Scientist: The target is a (2Fe-2S)-binding protein from Pseudomonadota.

Target sequence: MPIVHMTVPSGKRIELEVKTGTPIMRAAVDAGTEGIIGECGGAAMCGTCHVLVDEAWLDRLPLMSQNEDDMLECTAVPRQANSRLSCQLRMTEELEGLELTLPERQR

Starting binder: PYYTEYERRRKMRKVLKKIFKRNYDKYKDEFIREFPDIALSEDIDEKFESMSDEEFDDFERRFHKLMREIMEREQ

Computed backbone of the complex, before any changes:
Amino acid sequence: MPIVHMTVPSGKRIELEVKTGTPIMRAAVDAGTEGIIGECGGAAMCGTCHVLVDEAWLDRLPLMSQNEDDMLECTAVPRQANSRLSCQLRMTEELEGLELTLPERQR
Amino acid sequence: PYYTEYERRRKMRKVLKKIFKRNYDKYKDEFIREFPDIALSEDIDEKFESMSDEEFDDFERRFHKLMREIMEREQ
């Protein structure tokens, strides 16, 4: 089962098991991950699944839709160059070991 | 701290107006059914700008639900 490495707002590092094809946000919510609210429902319309992607992984992510791009302007922690919405990142075998940091808050 | 609800709502109003207008031609029937006062307006910008905070919060919730349903259907 592919693993995502997440640094949560407390600074703790966790390993999140994410089945291939599952949005990373869904797996994080189901696991009770600290620091993610997960009210998006997969449409990228809420901004509460904001993650910061490690620099080494940026070029390996799927292209951002226009809706995701627009919604990143409404995140509680201001958008950075490595910001994504985790509901828009579906797990693949190529993303095994993906490194993410949760921002300080989602609201 | 929680950034002020005023600032969050102000930003979200701009973004959701943009998304609404960008997707209007593709989902015209759904938008007219759910939001006739906005979708059939001659001035959509005015409609978004004139919403009270309460009206916008209702729009935000309903628009989020509508777009989620549309995206699931097209899956």

Colleague: All structures and outcomes here are computed predictions, untested by experiment.

Scientist: How do H to F at position 64 and L to I at position 66, in the binder's fifth helix, affect affinity?

Colleague: There is no discernible predicted effect. H64 rests against target C40 and M45, while F64 trades C40 for target A44 and M71, perhaps an even exchange. Position 66 makes no lasting contact either way. The starting binder remains our reference.

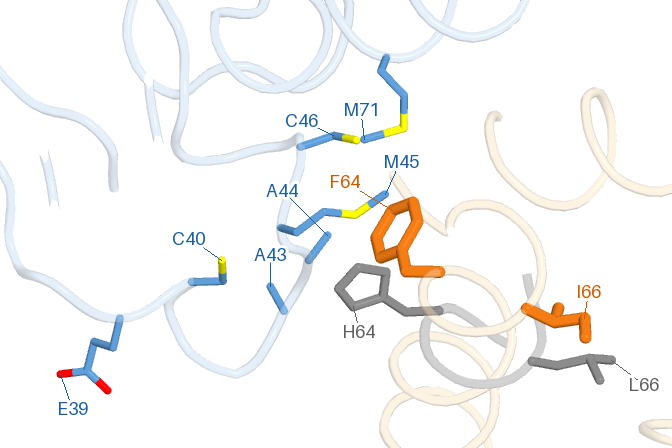
H to F at position 64 and L to I at position 66 near target C40, M45 and M71, with old side chains gray, new ones orange and target residues blue. Dashes in these pictures mark polar contacts in a single prediction; the discussion ignores those that don't recur across predictions.

Scientist: Is H to V at position 64, with E to Y at position 72 in the same helix, an upgrade?

Colleague: More of a predicted sidegrade, so neither stays. V64 covers target C40 and M45 as histidine does, suggesting that this packing needs no ring. Neither residue at 72 engages the target steadily.

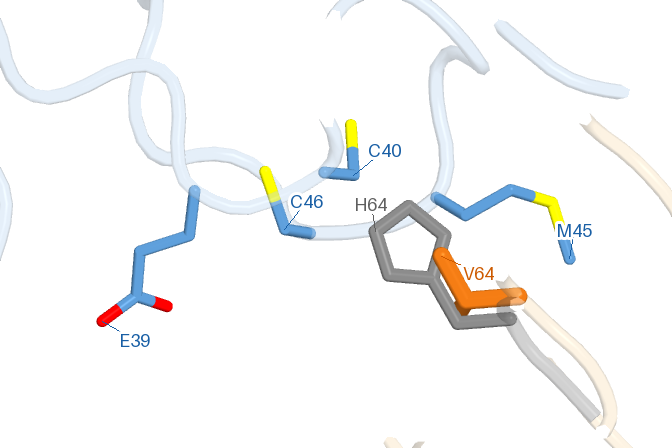
H to V at position 64, beside target C40 and M45.

Scientist: Does L to Y at position 16, in the first helix, help or hurt?

Colleague: Neither, in the prediction. L16 only grazes target M45 and M71. Tyrosine lies against both and hydrogen-bonds to the M45 backbone, but these extra contacts bring no clear benefit, and the reference stands.

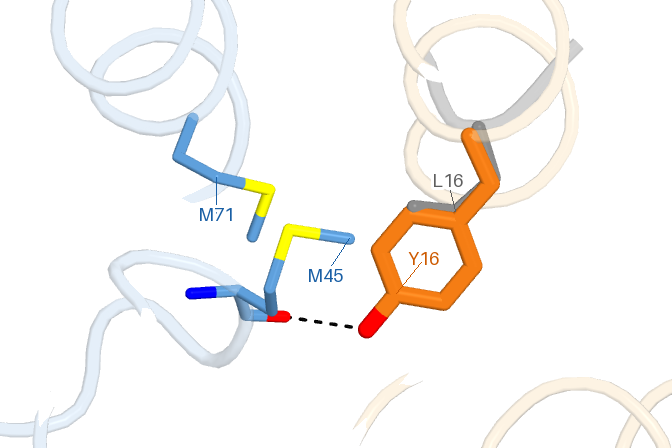
L to Y at position 16, beside target M45 and M71.

Scientist: What do P to D at position 1, the binder's N-terminus, and R to M at position 68, in the fifth helix, do to affinity?

Colleague: Predicted affinity is about the same, so both are dropped. D1 forms a salt bridge with target R105, where proline has no steady partner. M68 merely brushes target G41 and A43, whereas arginine packs against A43. The effects may cancel, or both may be small.

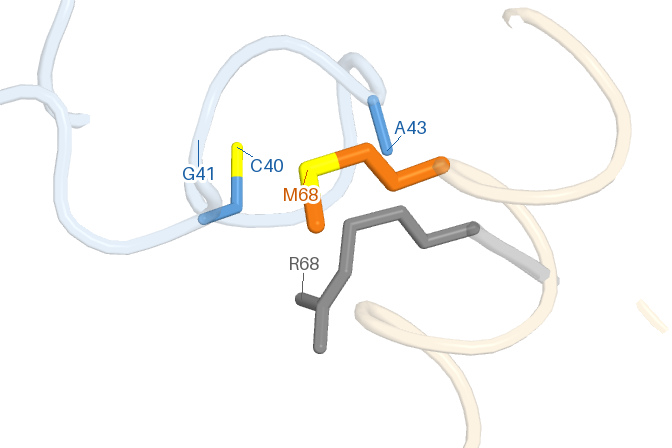
R to M at position 68, near target C40, G41 and A43.

Scientist: Is Y to F at position 2, in the N-terminal loop, with E to D at position 72, an upgrade?

Colleague: No, a computed sidegrade, and the reference holds. Neither position has a stable target contact before or after, which probably explains why these conservative changes matter little.

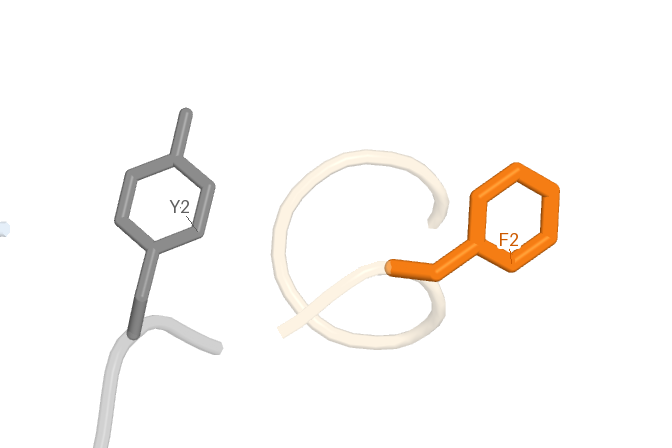
Y to F at position 2, with the old binder laid onto the new pose and no target residue close enough to draw.

Scientist: Does combining L to Y at position 16 with H to R at position 64 help or hurt?

Colleague: It is predicted to help, and this mutant becomes the reference. Y16 again covers both target methionines and bonds to the M45 backbone. R64 keeps histidine's packing on target C40 and M45, reaches C46, hydrogen-bonds to the M45 backbone and forms a salt bridge with E39. Its long chain and charged tip seem suited to a loop offering both nonpolar surface and an acid. Since Y16 alone is neutral, the gain probably comes from arginine or from the pairing.

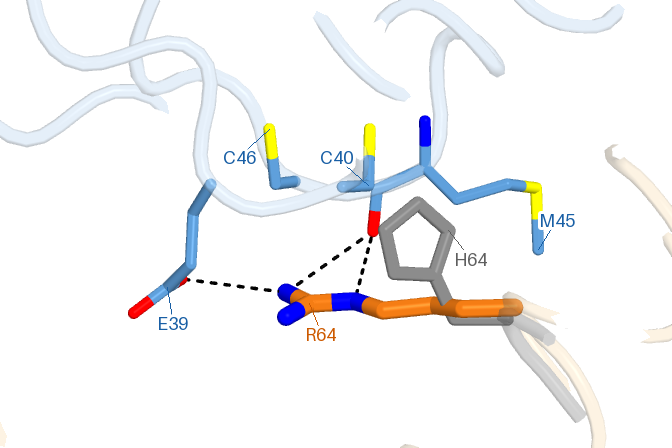
H to R at position 64, beside target E39, C40, M45 and C46.

Scientist: How does affinity respond to K to L at position 11 and N to E at position 23, both in the first helix?

Colleague: Predicted affinity increases, and both carry forward. Leucine, like lysine, only skims target E73 and C74. E23 hydrogen-bonds to target N67, which asparagine hardly reaches, though binder R68 loses a bond to the target's C40 backbone. Glutamate's extra length may matter, but this mutant cannot separate the changes.

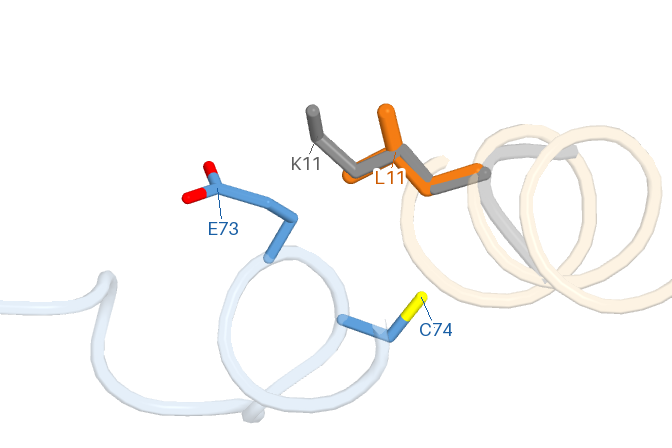
K to L at position 11, near target E73 and C74.

Scientist: Is V to A at position 15, in the first helix, an upgrade?

Colleague: Yes, a predicted upgrade, and our new reference. Valine contacts target D70, M71 and C74, and alanine keeps only D70. However, binder L11 now packs against target C74, binder K18 against target D70, and binder I19 against target M71. Removing a branched side chain may let the helix settle closer, and alanine also favors helical structure.

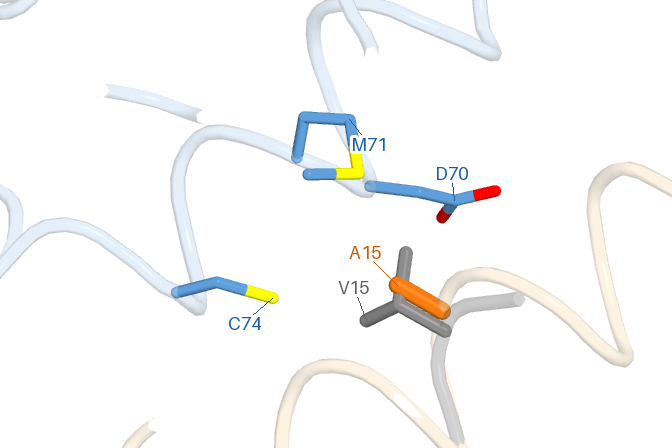
V to A at position 15, beside target D70, M71 and C74.

Scientist: Do Y to S at position 16 and I to R at position 19, along that helix, help or hurt?

Colleague: They hurt badly in the prediction and are discarded. Serine gives up tyrosine's packing and backbone bond. R19 hydrogen-bonds to target N67 and the A43 backbone, but loses isoleucine's contact with target M71. Binder A15 and K18 also leave target D70. New polar bonds seem poor compensation for uncovering the methionine patch, though either change could be responsible.

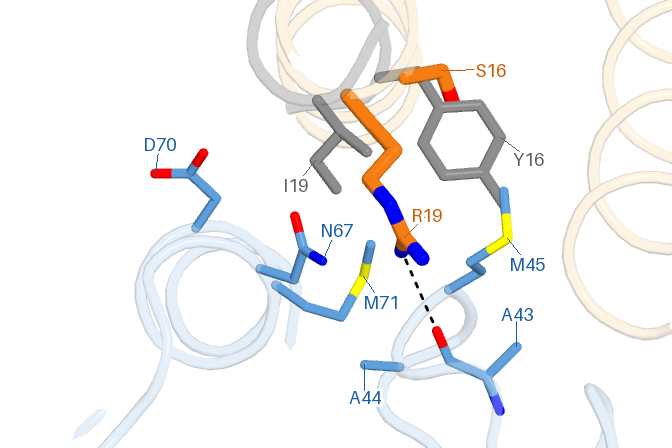
Y to S at position 16 and I to R at position 19, near target A43, M45, N67 and M71.

Scientist: What is the effect on affinity of I to F at position 19 with R to K at position 22, also in the first helix?

Colleague: Modelled affinity decreases, so the reference stays. F19 retains target M45 and N67 but misses M71. R22 hydrogen-bonds to target Q66 and N67 and forms a salt bridge with D70, while lysine makes only glancing contact with Q66 and N67. Lysine keeps the charge without arginine's broad bonding group, which may contribute, but the changes are not separated.

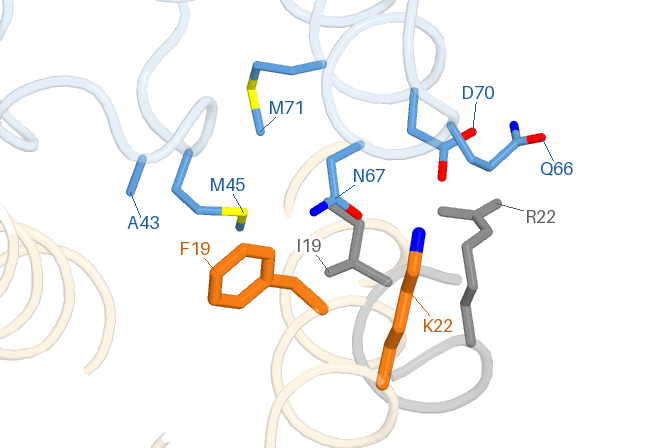
I to F at position 19 and R to K at position 22, near target M45, Q66, N67, D70 and M71.

Scientist: Is R to G at position 22 an upgrade?

Colleague: No, a severe predicted downgrade, and it is set aside. The mutant has no reliable bound arrangement, so its contacts cannot be read. Glycine removes the side chain linking target Q66, N67 and D70, and may also loosen the binder's helix.

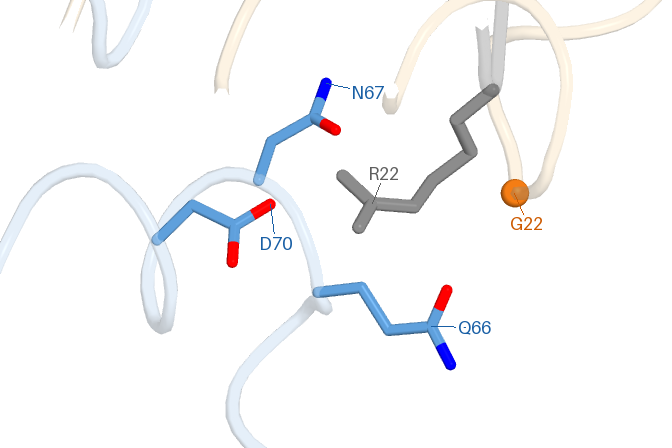
R to G at position 22 near target Q66, N67 and D70, with the mutant laid onto the earlier design's pose.

Scientist: Does M to Q at position 12, in the first helix, help or hurt?

Colleague: It is expected to hurt, so methionine stays. M12 lies against target M71 and C74, and glutamine keeps only C74. Binder R8 also loses its bond to the target's C74 backbone. A polar amide probably suits this sulfur-rich, nonpolar surface less well.

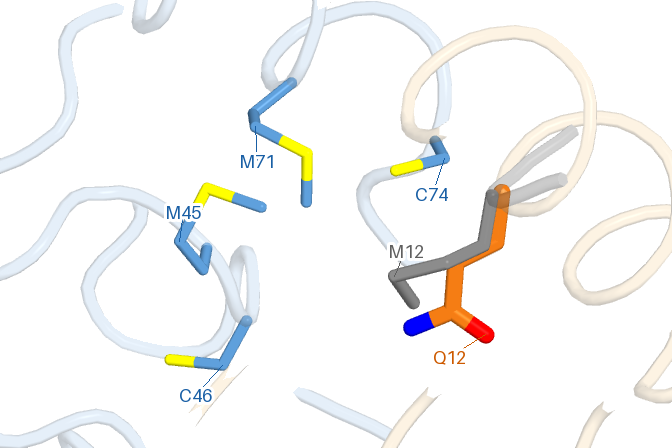
M to Q at position 12, beside target M71 and C74.

Scientist: How do Y to Q at position 2 and R to M at position 68 affect affinity?

Colleague: Computed affinity falls, and neither is kept. In this reference, Y2 packs against target V77 and R105. Glutamine adds a hydrogen bond to R105 but loses V77. M68 settles against target G41 and A43, where arginine only grazes C40 and A43. Losing the ring may be the cost, since M68 appears in an earlier neutral mutant, but neither change is isolated.

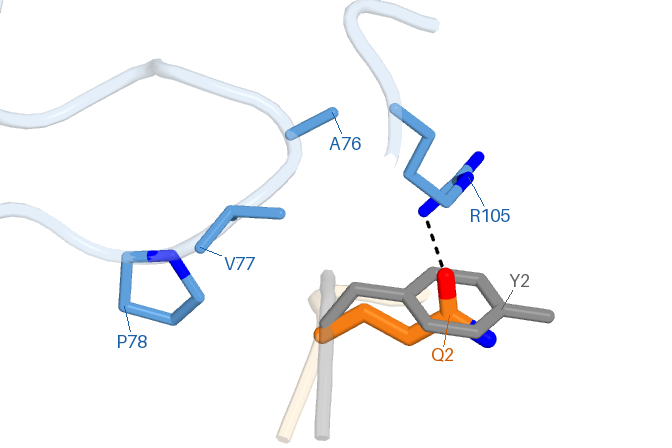
Y to Q at position 2, near target V77 and R105.

Scientist: Is F to M at position 63, in the fifth helix, an upgrade?

Colleague: Yes, the prediction makes it an upgrade, and it becomes the reference. Both side chains pack against target M45, and binder M71 loses contact with target A43, so the contacts don't explain the gain. Flexible methionine may simply fit better than a rigid ring.

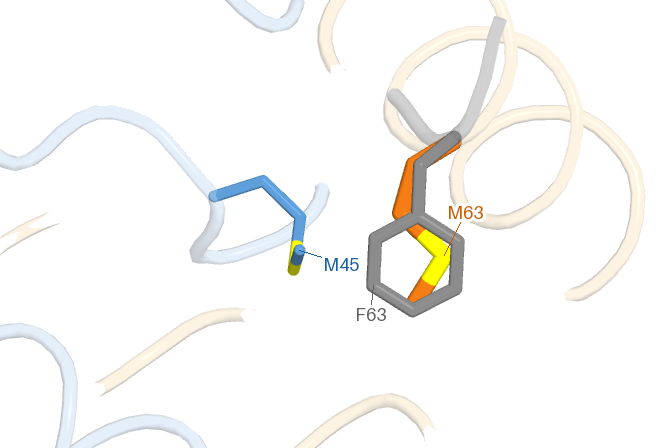
F to M at position 63, beside target M45.

Scientist: Does M to Y at position 12 help or hurt?

Colleague: Neither, as modelled, so M12 remains. Tyrosine preserves the packing on target M71 and C74, adds C46 and hydrogen-bonds to the G47 backbone. Meanwhile, binder R8 loses its bond to the target's C46 backbone, which may offset those additions.

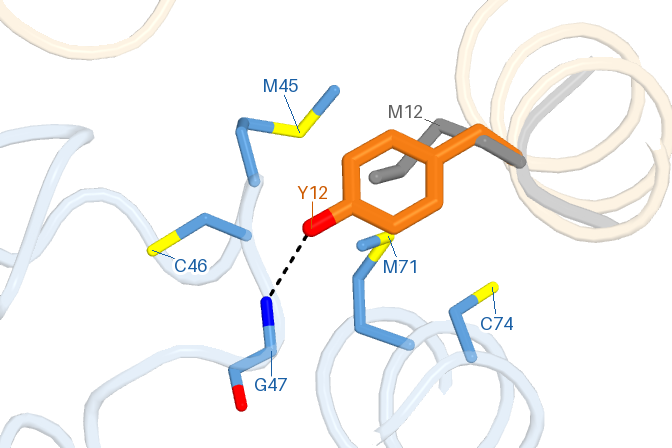
M to Y at position 12, near target C46, G47, M71 and C74.

Scientist: What happens to affinity with I to S at position 19 and R to H at position 22?

Colleague: It drops in the prediction, leaving the reference unchanged. I19 spans target M45, N67, D70 and M71, while serine scarcely reaches M45 and N67. Histidine loses arginine's bonds to target Q66, N67 and D70. Both replacements look too short for these jobs, though their shares of the loss are unknown.

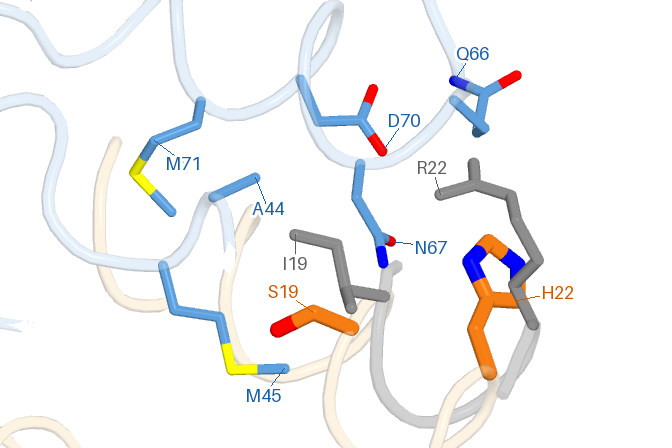
I to S at position 19 and R to H at position 22, near target M45, Q66, N67, D70 and M71.

Scientist: Is M to W at position 12 an upgrade?

Colleague: No, a large predicted downgrade, and it is dropped. Tryptophan keeps target M71 and C74 and adds C46, but binder R8 and Y3 lose their bonds to the backbone of target C46 and A76, respectively. Tyrosine is tolerated despite also costing the R8 bond, so the bulkier indole may disturb how the binder's N-terminal end sits.

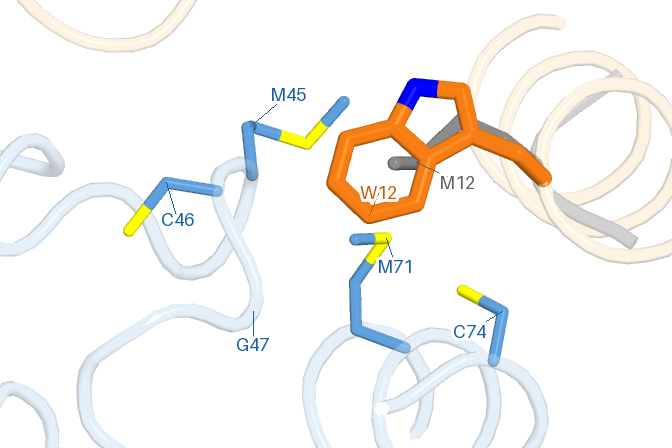
M to W at position 12, near target C46, M71 and C74.

Scientist: Does returning E to N at position 23 help or hurt?

Colleague: It is predicted to hurt, so glutamate stays. Here both residues hydrogen-bond to target N67, so that contact doesn't explain the difference. Glutamate's charge or greater helix preference may matter. This reversal suggests that E23 contributes to the earlier gain alongside L11.

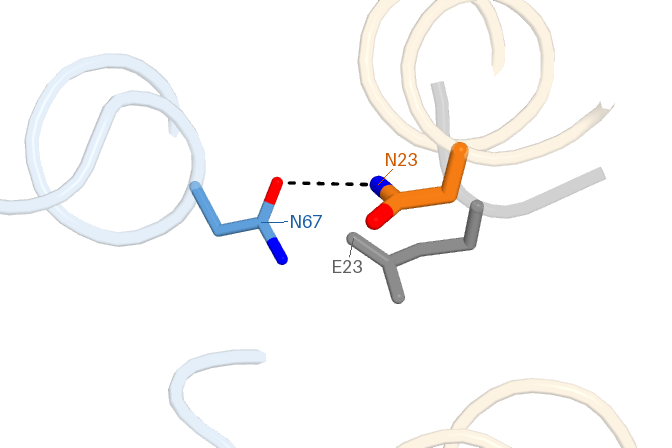
E to N at position 23, beside target N67.

Scientist: How does I to K at position 19 affect affinity?

Colleague: Predicted affinity decreases sharply, and isoleucine stays. Lysine retains target M45 and N67 but loses D70 and M71. Binder A15 also leaves target D70, and binder R22 loses its bond to target Q66. A charge between the target's methionines is probably costly. Every replacement at 19 loses target M71, suggesting that isoleucine's shape matters too.

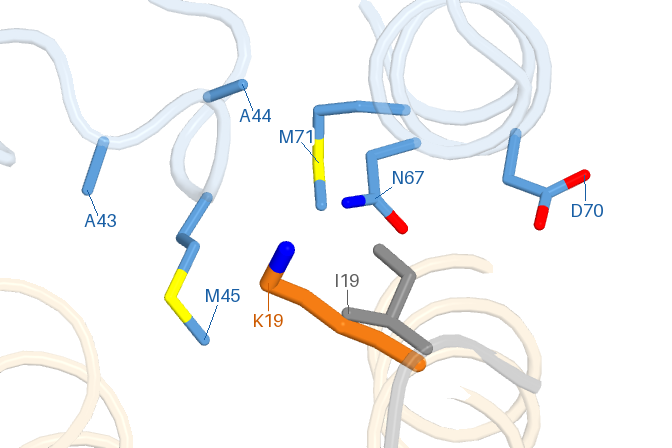
I to K at position 19, near target M45, N67, D70 and M71.

Scientist: Which design is best overall?

Colleague: The reference carrying L11, A15, Y16, E23, M63 and R64, which is predicted to bind far better than the starting binder.

Final sequence: PYYTEYERRRLMRKAYKKIFKREYDKYKDEFIREFPDIALSEDIDEKFESMSDEEFDDFERRMRKLMREIMEREQ

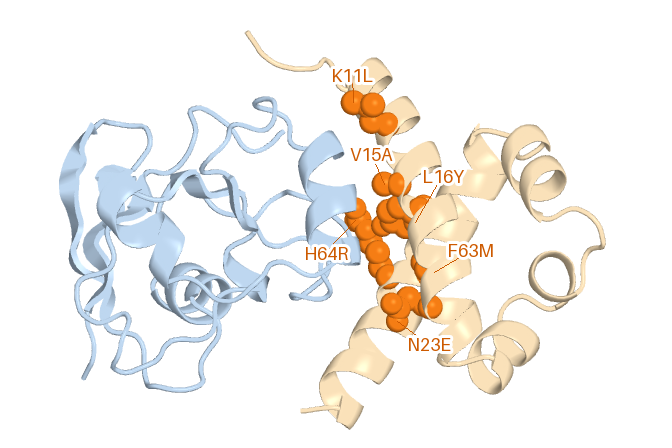
The whole final complex, with the target pale blue, the binder pale orange and side chains that differ from the start as orange spheres.

Scientist: What does this target want from a binder?

Colleague: The predictions favor nonpolar cover over target M45, M71 and C74. On the binder, that means methionine or tyrosine at 12, isoleucine at 19 and methionine at 63, with a small alanine at 15. Around that patch, they favor arginine at 22 for target Q66, N67 and D70, and glutamate at 23 beside target N67. Arginine at 64, paired with tyrosine at 16, engages target E39 and the M45 backbone.

They disfavor glutamine or tryptophan at 12, positive charge at 19, and removing the arginine at 22. Extra contacts alone are no guarantee of better predicted binding: a side chain seems most useful when it fits while preserving its neighbors' contacts.